# Substitutions in an antibody Fv against a DUF3861 protein

The target is a DUF3861 domain-containing protein from Alphaproteobacteria.

Target sequence: MASGYTYEISLKLVRARDGSVPTDPASLTFEHVSHDDILGIVERMRNGSGLDSNASAAVAVGTKLLGEVMIREKKNPLFDPLRAGLHEFIASLKQKTAT

Starting Fv, with heavy (HC) and light (LC) chains each numbered sequentially: VH: EVQLVESGGGLVQPGGSLRLSCAASGFTLSDSDMNWVRQAPGKGLEWVGEIQDKILDGTTHYAESVKGRFTISRDDSKNSLYLQMNSLKTEDTAVYYCARIEYPLKFEDYPGDEPQPWGQGTTVTVSS VL: DIVMTQTPLSLSVTPGQPASISCKSSQSLLLGSAVGLVNWVLQKPGQSPQRLIYEISNRASGVPDRFSGSGSGTDFTLKISRVEAEDVGVYYCMQNMVDVTFGQGTKLEIK

Predicted starting complex, target first:
């Protein structure tokens, strides 16, 4: 029985471009429901992608978040320029990290 | 055992309506992408439409030939899929199948060896 | 829409001989790893369709190893190394990248 994985996604600004630390840090928090365990994918990317730890996490999280929106928005032309390319990229990542 | 069983086919006049049912057993239907596919007499397979799993809010998509006339729905309590067909035309005459056809890139670990059954089909004849 | 074009549309084979069916997509599927985008479906006489090959080259459960799939880009192939009487039917390639579309079908008969 498959249930979705519900994540709370948070983005917090910890240092501005000029190097300053905000006294009241801006943040964004939103809910995301995924078909897959994104944290498990991060681990597989860190072990198999050849990217460093932060890049692996960024790619894993970024592609899963974007990919789920694209699947939900299957007919939305906003994604037409990216759709085939993202599918190929995701398939390539799955092959590279399956071992 | 994973199974799909269609019902509700019959003879109907052009402009009429018909509702097809597909009962699923051996799996939870709302966890899957479900599809209707039809086959006109002596012809090949033609995709009719889909309803996505409940994580994707059961969003529906349709072939252009049926858009606006056909509606796919799901009743989770009965583990059943439906096709409501309105404004039927003679070219809608076909055997109608329900099928589990998953979009593979929605899963990191695509369950390719899980059953992806097709039902036995139910015949719709649209004739004066 | 992605159009899938099969060749040949009809094939008559002596038992024990190989068979090959080609499928071409109207859009370039991406290089090399179009994994999960192309499937092969068999409809035996008087039966409903059943999945034969998924993700270009993987056999569905219960499918004999004489069936193999391959391909990349726009070109995909189903091969049967030694055709048997039970292999008769209509073979469809299909893609499920955006919507679902099927090839026209290839009818396999025993000669």
């Amino acid at each position: 029985m498959a249930s979705g994985y519900t994540y709370e996604i948070s983005l917090k600004l910890v240092r501005a471009r000029d190097g300053s630390v905000p006294t009241d840090p801006a943040s964004l928090t939103f809910e995301h429901v995924s078909h897959d365990d994104i944290l498990g994918i991060v681990e597989r990317m860190r072990n198999g992608s050849g990217l460093d730890s932060n890049a692996s996490a960024a790619v894993a999280v970024g592609t899963k978040l974007l990919g789920e929106v694209m699947i939900r928005e299957k007919k939305n032309p906003l994604f037409d320029p990216l759709r085939a390319g993202l599918h190929e990229f995701i398939a390539s990542l799955k092959q590279k990290t399956a071992t | 055992e994973v199974q799909l069983v269609e019902s509700g086919g019959g003879l109907v006049q052009p402009g009429g309506s018909l509702r097809l049912s597909c009962a699923a057993s051996g799996f939870t239907l709302s966890d899957s992408d479900m599809n209707w596919v039809r086959q006109a007499p002596g012809k090949g397979l033609e995709w009719v439409g889909e309803i996505q799993d409940k994580i994707l809010d059961g969003t529906t998509h349709y072939a252009e030939s049926v858009k606006g006339r056909f509606t796919i729905s799901r009743d989770d309590s009965k583990n059943s899929l439906y096709l409501q067909m309105n404004s039927l035309k003679t070219e809608d005459t076909a055997v109608y199948y329900c099928a589990r056809i998953e979009y593979p890139l929605k899963f990191e670990d695509y369950p390719g060896d899980e059953p992806q059954p097709w039902g036995q089909g139910t015949t719709v004849t649209v004739s004066s | 829409d992605i159009v899938m074009t099969q060749t040949p549309l009809s094939l008559s084979v002596t038992p024990g001989q190989p068979a090959s069916i080609s499928c071409k997509s109207s859009q370039s599927l991406l290089l090399g790893s179009a994994v999960g985008l192309v499937n092969w479906v068999l409809q035996k006489p008087g039966q409903s369709p059943q999945r034969l090959i998924y993700e270009i080259s993987n056999r569905a459960s219960g499918v004999p190893d004489r069936f193999s799939g391959s391909g990349s880009g726009t070109d995909f192939t189903l091969k049967i190394s030694r055709v048997e009487a039970e292999d008769v039917g209509v073979y469809y390639c299909m893609q499920n990248m955006v919507d679902v579309t099927f090839g026209q079908g290839t009818k396999l008969e025993i000669k």

All structures and outcomes are computed rather than measured, with each effect judged by comparing predicted interfaces.

Trial 1. HC L56→Q leaves predicted binding about the same. Both side chains lie against target H35, I71 and R72, and the glutamine adds hydrogen bonds to target E68 and R72. These bonds may only repay the cost of taking an amide out of water. The starting design remains the best so far.

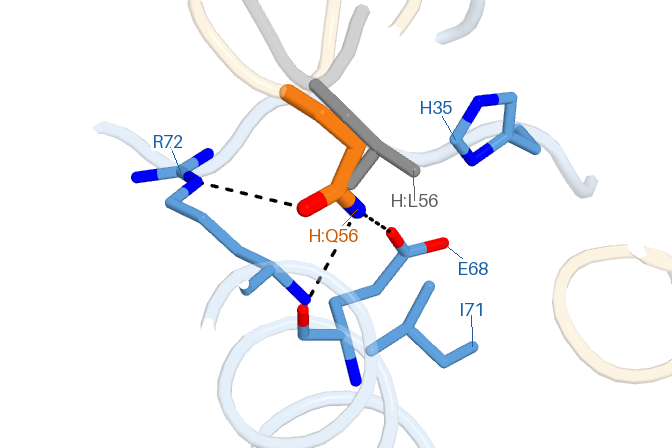
HC L56→Q beside target H35, E68, I71 and R72, with the old side chain gray, the new one orange and target residues blue. Only one of the repeated predictions is pictured each time, with dashes for its possible hydrogen bonds; the discussion ignores those that don't recur across predictions.

Trial 2. HC D31→I + HC L105→N makes little difference to predicted binding and is not kept. In CDR-H1, the isoleucine loses the aspartate's contact with target A2. In CDR-H3, the asparagine stays against target H87, as the leucine does, and adds a hydrogen bond to it. The two effects could be small or could cancel.

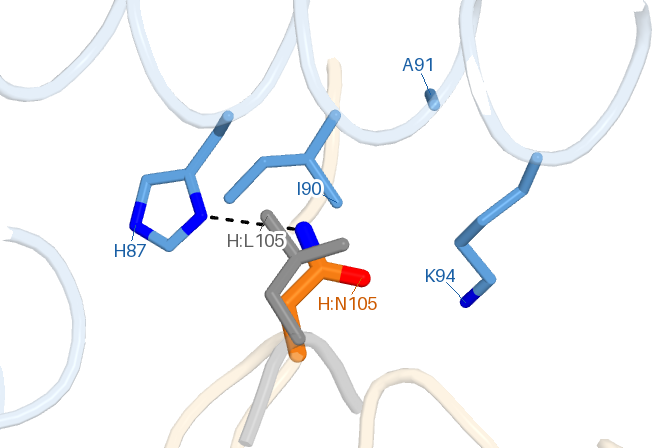
HC L105→N with target H87, I90, A91 and K94.

Trial 3. With HC D57→G + LC L31→F, the Fv is predicted to bind about as tightly as before. Glycine gives up a salt bridge to target R72, while phenylalanine reaches target E88 from a CDR-L1 position that had no stable contact. The bridge is either dispensable or offset by new contacts, and the starting design stands.

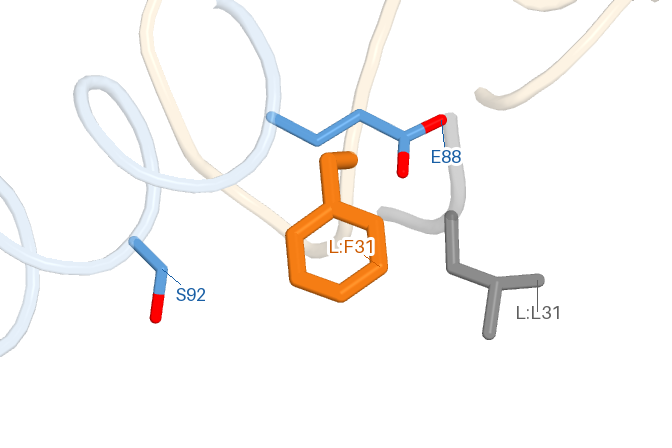
LC L31→F near target E88 and S92, with the old binder overlaid on the new pose.

Trial 4. HC Q52→R + HC F107→Y is predicted to bind more tightly and becomes the best design so far. The CDR-H2 glutamine only grazes target I71, R72 and K74. The longer arginine donates hydrogen bonds to the backbone of the first two and rests against the lysine despite their shared positive charge. In CDR-H3, tyrosine keeps phenylalanine's contact with target H35, but the position's backbone hydrogen bond to target K94 is lost. The arginine's bonds are a plausible source of the gain, although the pair cannot be separated here.

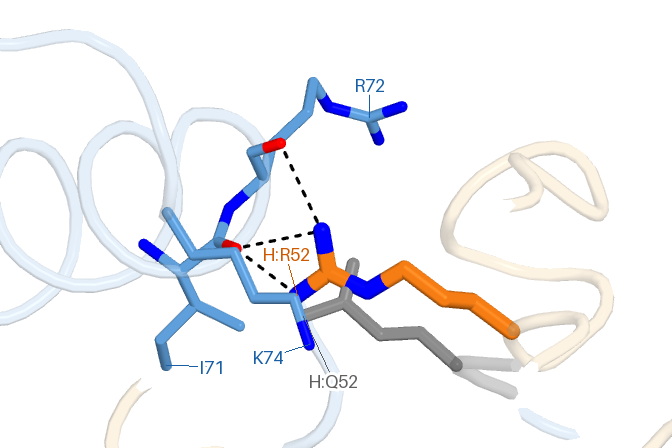
HC Q52→R with target I71, R72 and K74.

Trial 5. HC K54→Y + LC V35→W has no clear effect on predicted affinity. The tyrosine forms a hydrogen bond to the backbone of target G4, where the lysine had no lasting partner, and the tryptophan turns a glancing contact with target A91 into packing. These additions may be too peripheral to matter, and neither is retained.

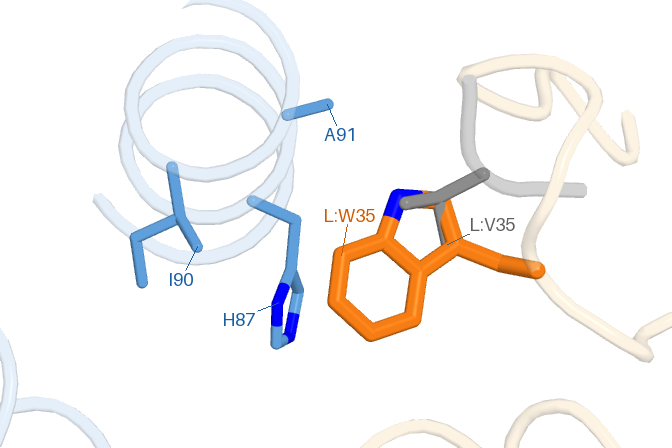
LC V35→W with target H87, I90 and A91.

Trial 6. HC D109→E + LC D99→M is predicted to bind more weakly and is discarded. The glutamate preserves the salt bridge to target R44. In CDR-L3, methionine replaces salt bridges to target K74 and K75 with simple packing against the latter. Losing the negative charge beside two lysines is the likelier cause, though both substitutions could contribute.

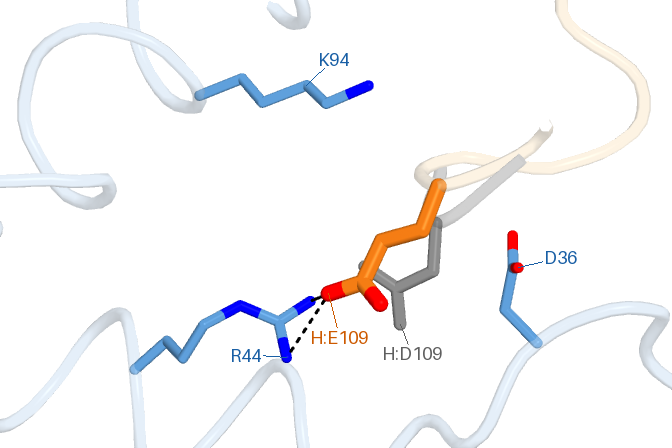
HC D109→E with target D36, R44 and K94.

Trial 7. After HC K106→H + HC D109→Y, predicted binding is essentially unchanged, so neither is adopted. Histidine keeps the lysine's packing against target H35 and I71, and its backbone gains a hydrogen bond to target K94. Tyrosine removes the salt bridge to target R44, but also a negative charge close to target D36. The pose shifts, and the gains and losses appear to balance.

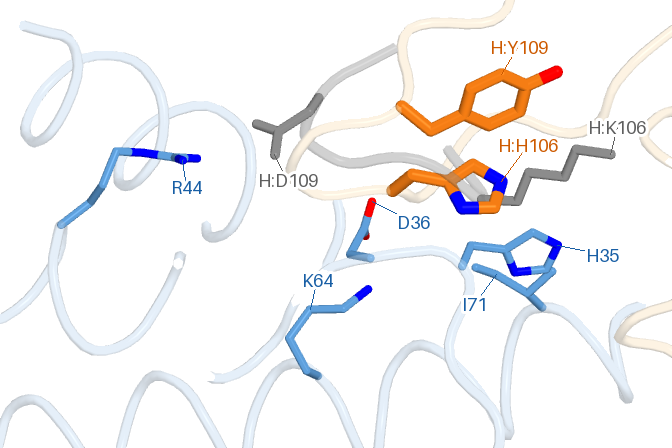
HC K106→H + HC D109→Y with target H35, D36, R44, K64 and I71.

Trial 8. HC E108→R + LC L31→I is predicted to bind on a par with the best design so far and is set aside. Arginine keeps the glutamate's backbone hydrogen bonds to target D36 and K94 and its packing against target I41 and K94. It adds a hydrogen bond to target T97, but trades one like-charged neighbour, target D36, for another, target R44. This mixed patch may favor neither charge. The isoleucine still touches target H87 but loses target A84.

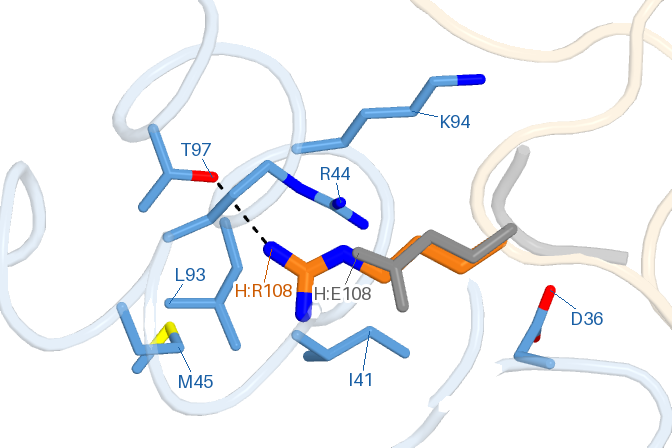
HC E108→R with nearby target residues, including D36, I41, R44, K94 and T97.

Trial 9. LC V35→W, now alone, leaves predicted affinity where it was and is not kept. Valine brushes target A91, whereas tryptophan here brushes target K94. The larger ring apparently finds no pocket to fill.

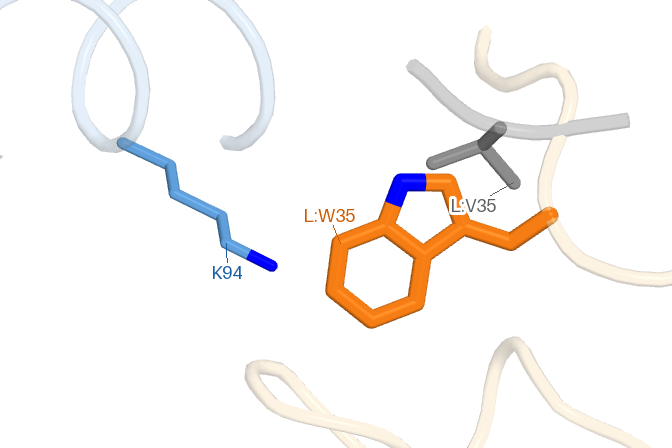
LC V35→W near target K94, with the old binder overlaid on the new pose.

Trial 10. With LC D99→Y, the Fv is predicted to bind more weakly, so the aspartate stays. Tyrosine lies against target K75 but cannot replace the salt bridges to target K74 and K75, and several contacts elsewhere also disappear. This single substitution echoes the methionine in trial 6 and supports the inference that the lysine pair needs an acidic partner here.

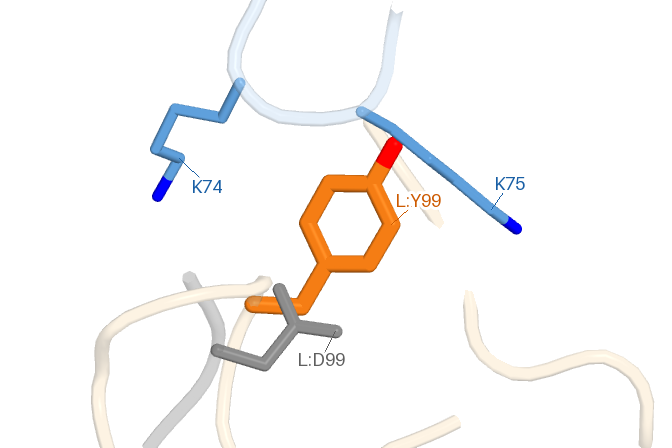
LC D99→Y with target K74 and K75.

Trial 11. HC R52→G + HC D57→L gives a design predicted to bind more weakly, and both are dropped. Glycine removes the arginine's hydrogen bonds to the backbone of target I71 and R72, along with its packing against target K74. Leucine touches target R72 without the aspartate's salt bridge. Because losing that bridge is tolerated in trial 3, the missing arginine is the more probable cause.

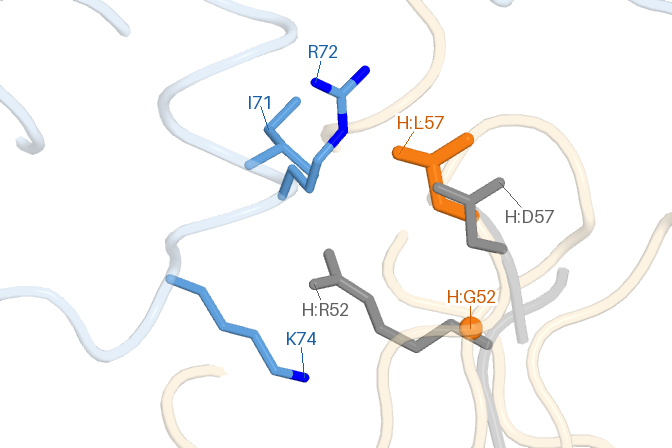
HC R52→G + HC D57→L with target I71, R72 and K74.

Trial 12. HC Y107→W is predicted to bind more tightly and is carried forward. Tyrosine rests on target H35, whereas tryptophan settles among target D36, I41, K64, I90, L93 and K94, with hydrogen bonds from its backbone to target D36 and K94. The broad indole plausibly suits this pocket of aliphatic side chains and lysine stems. The pose also shifts, bringing HC L105 against target M70 and I71 while costing HC R52 its bond to target R72, so the effect extends beyond the pocket.

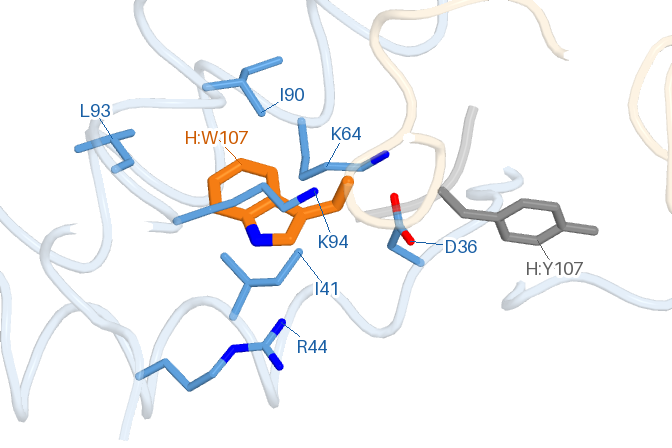
HC Y107→W with target D36, I41, R44, K64, I90, L93 and K94.

Trial 13. HC W107→I + LC L31→S produces no appreciable change in predicted binding and is not adopted. Isoleucine gives up the tryptophan's pocket and only skims target K94, while HC E108 regains a backbone hydrogen bond to that lysine. Serine loses a faint contact with target A84. The contacts do not explain why so much packing can go without a penalty, which cautions against attributing trial 12 to pocket filling alone.

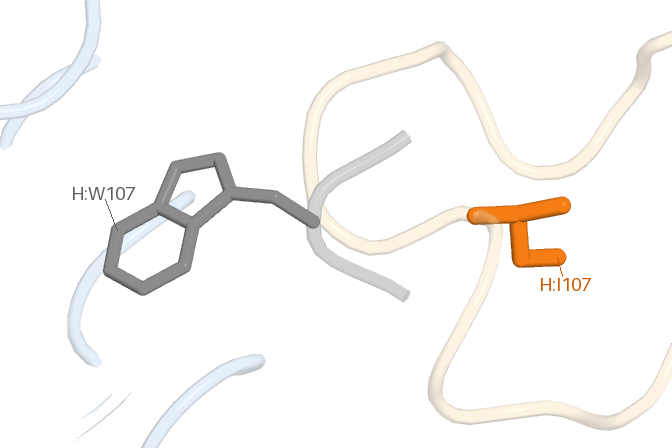
HC W107→I, with the old binder overlaid on the new pose and no target residue near enough to draw.

Trial 14. With HC E108→D, the Fv is predicted to bind much as before, and the glutamate stays. The glutamate makes only marginal contact with target D36 and R44. Aspartate forms a salt bridge to target R44 and a backbone hydrogen bond to target D36, but it also brings its charge near that acidic residue, which may cancel the benefit.

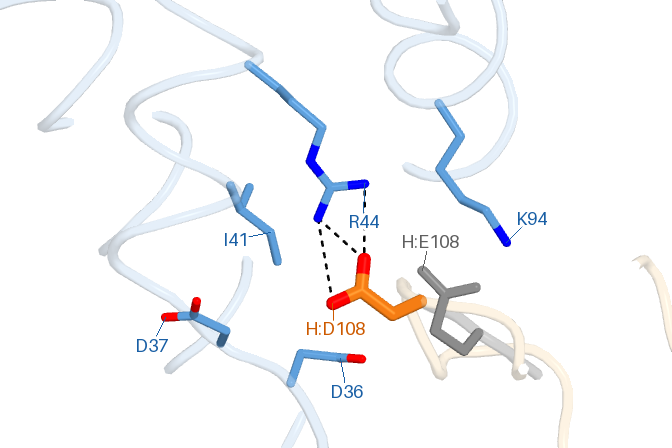
HC E108→D with target D36, D37, I41, R44 and K94.

Trial 15. HC K106→I + LC I56→N is predicted to bind more tightly and becomes the best design so far. Isoleucine meets target H35 just as lysine does, and LC position 56, in CDR-L2, has no stable target contact before or after. The new contacts arise nearby: HC L105 gains a backbone hydrogen bond to target K64 and packing against target I90, and LC E55 forms a salt bridge with target K94. The benefit therefore seems indirect and cannot be assigned to either substitution.

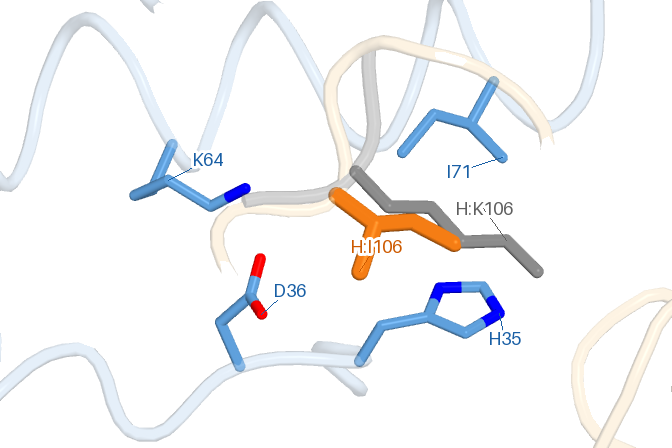
HC K106→I with target H35, D36, K64 and I71.

Trial 16. The variant with HC R52→H + LC L31→M is predicted to bind more weakly and is not kept. Histidine stays against target K74 and hydrogen bonds to it, but lacks the arginine's bond to the backbone of target I71. Methionine loses a slight contact with target D80, and HC L105 loses contacts with target K64, M70 and L86. As in trial 11, the result suggests that arginine's reach matters, though a second substitution again accompanies its loss.

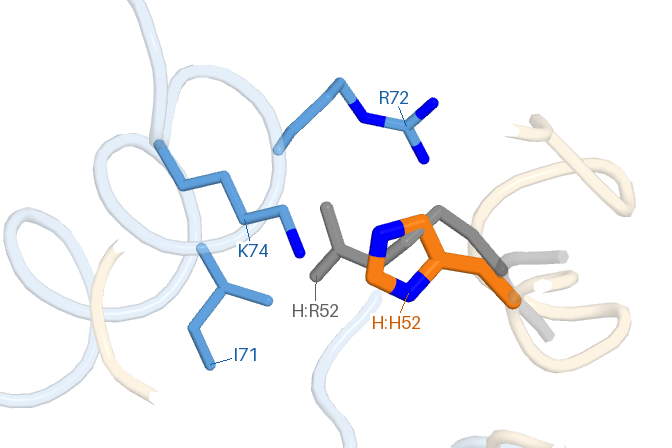
HC R52→H with target I71, R72 and K74.

The best design overall comes from trial 15 and carries HC Q52→R + HC K106→I + HC F107→W + LC I56→N. It is predicted to bind far more tightly than the starting Fv, and its interface is modelled with moderate confidence.

Final sequence: VH: EVQLVESGGGLVQPGGSLRLSCAASGFTLSDSDMNWVRQAPGKGLEWVGEIRDKILDGTTHYAESVKGRFTISRDDSKNSLYLQMNSLKTEDTAVYYCARIEYPLIWEDYPGDEPQPWGQGTTVTVSS VL: DIVMTQTPLSLSVTPGQPASISCKSSQSLLLGSAVGLVNWVLQKPGQSPQRLIYENSNRASGVPDRFSGSGSGTDFTLKISRVEAEDVGVYYCMQNMVDVTFGQGTKLEIK

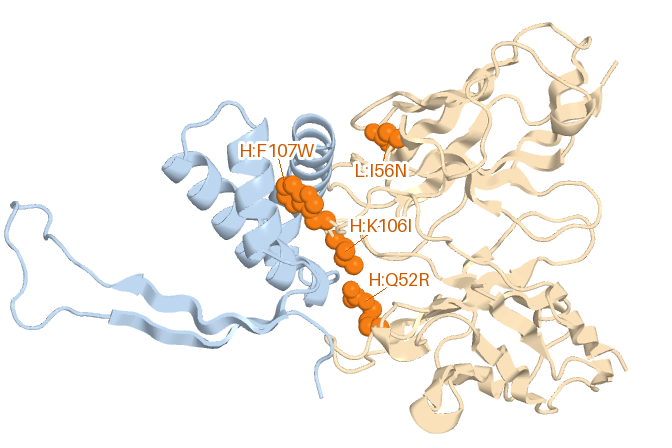
The final complex, with the target pale blue, the binder pale orange and side chains that differ from the start as orange spheres.

The predictions favor a binder that surrounds target I71 to K75 with charged and hydrogen-bonding partners. The clearest preference is for an acidic side chain at LC 99, facing target K75, alongside the untested salt bridge from HC E50 to target K74. At HC 52 they point to arginine, a long donor able to reach the target backbone, although all that evidence comes from paired substitutions.

In CDR-H3 the predictions favor a largely nonpolar stretch. HC L105 lies among target M70, I71, L86, H87 and I90, HC I106 meets target H35, and HC W107 occupies the pocket by target I41, I90 and L93. Tryptophan is preferred to tyrosine there, though isoleucine is tolerated in one paired trial.

The changes to avoid are neutral replacements for LC D99 and, probably, shorter side chains at HC 52. Little predicted affinity comes from extra bulk at LC 31 or LC 35, added hydrogen bonds at HC 56, or altered charge at HC 108 and HC 109, where target D36 and R44 present opposite charges side by side.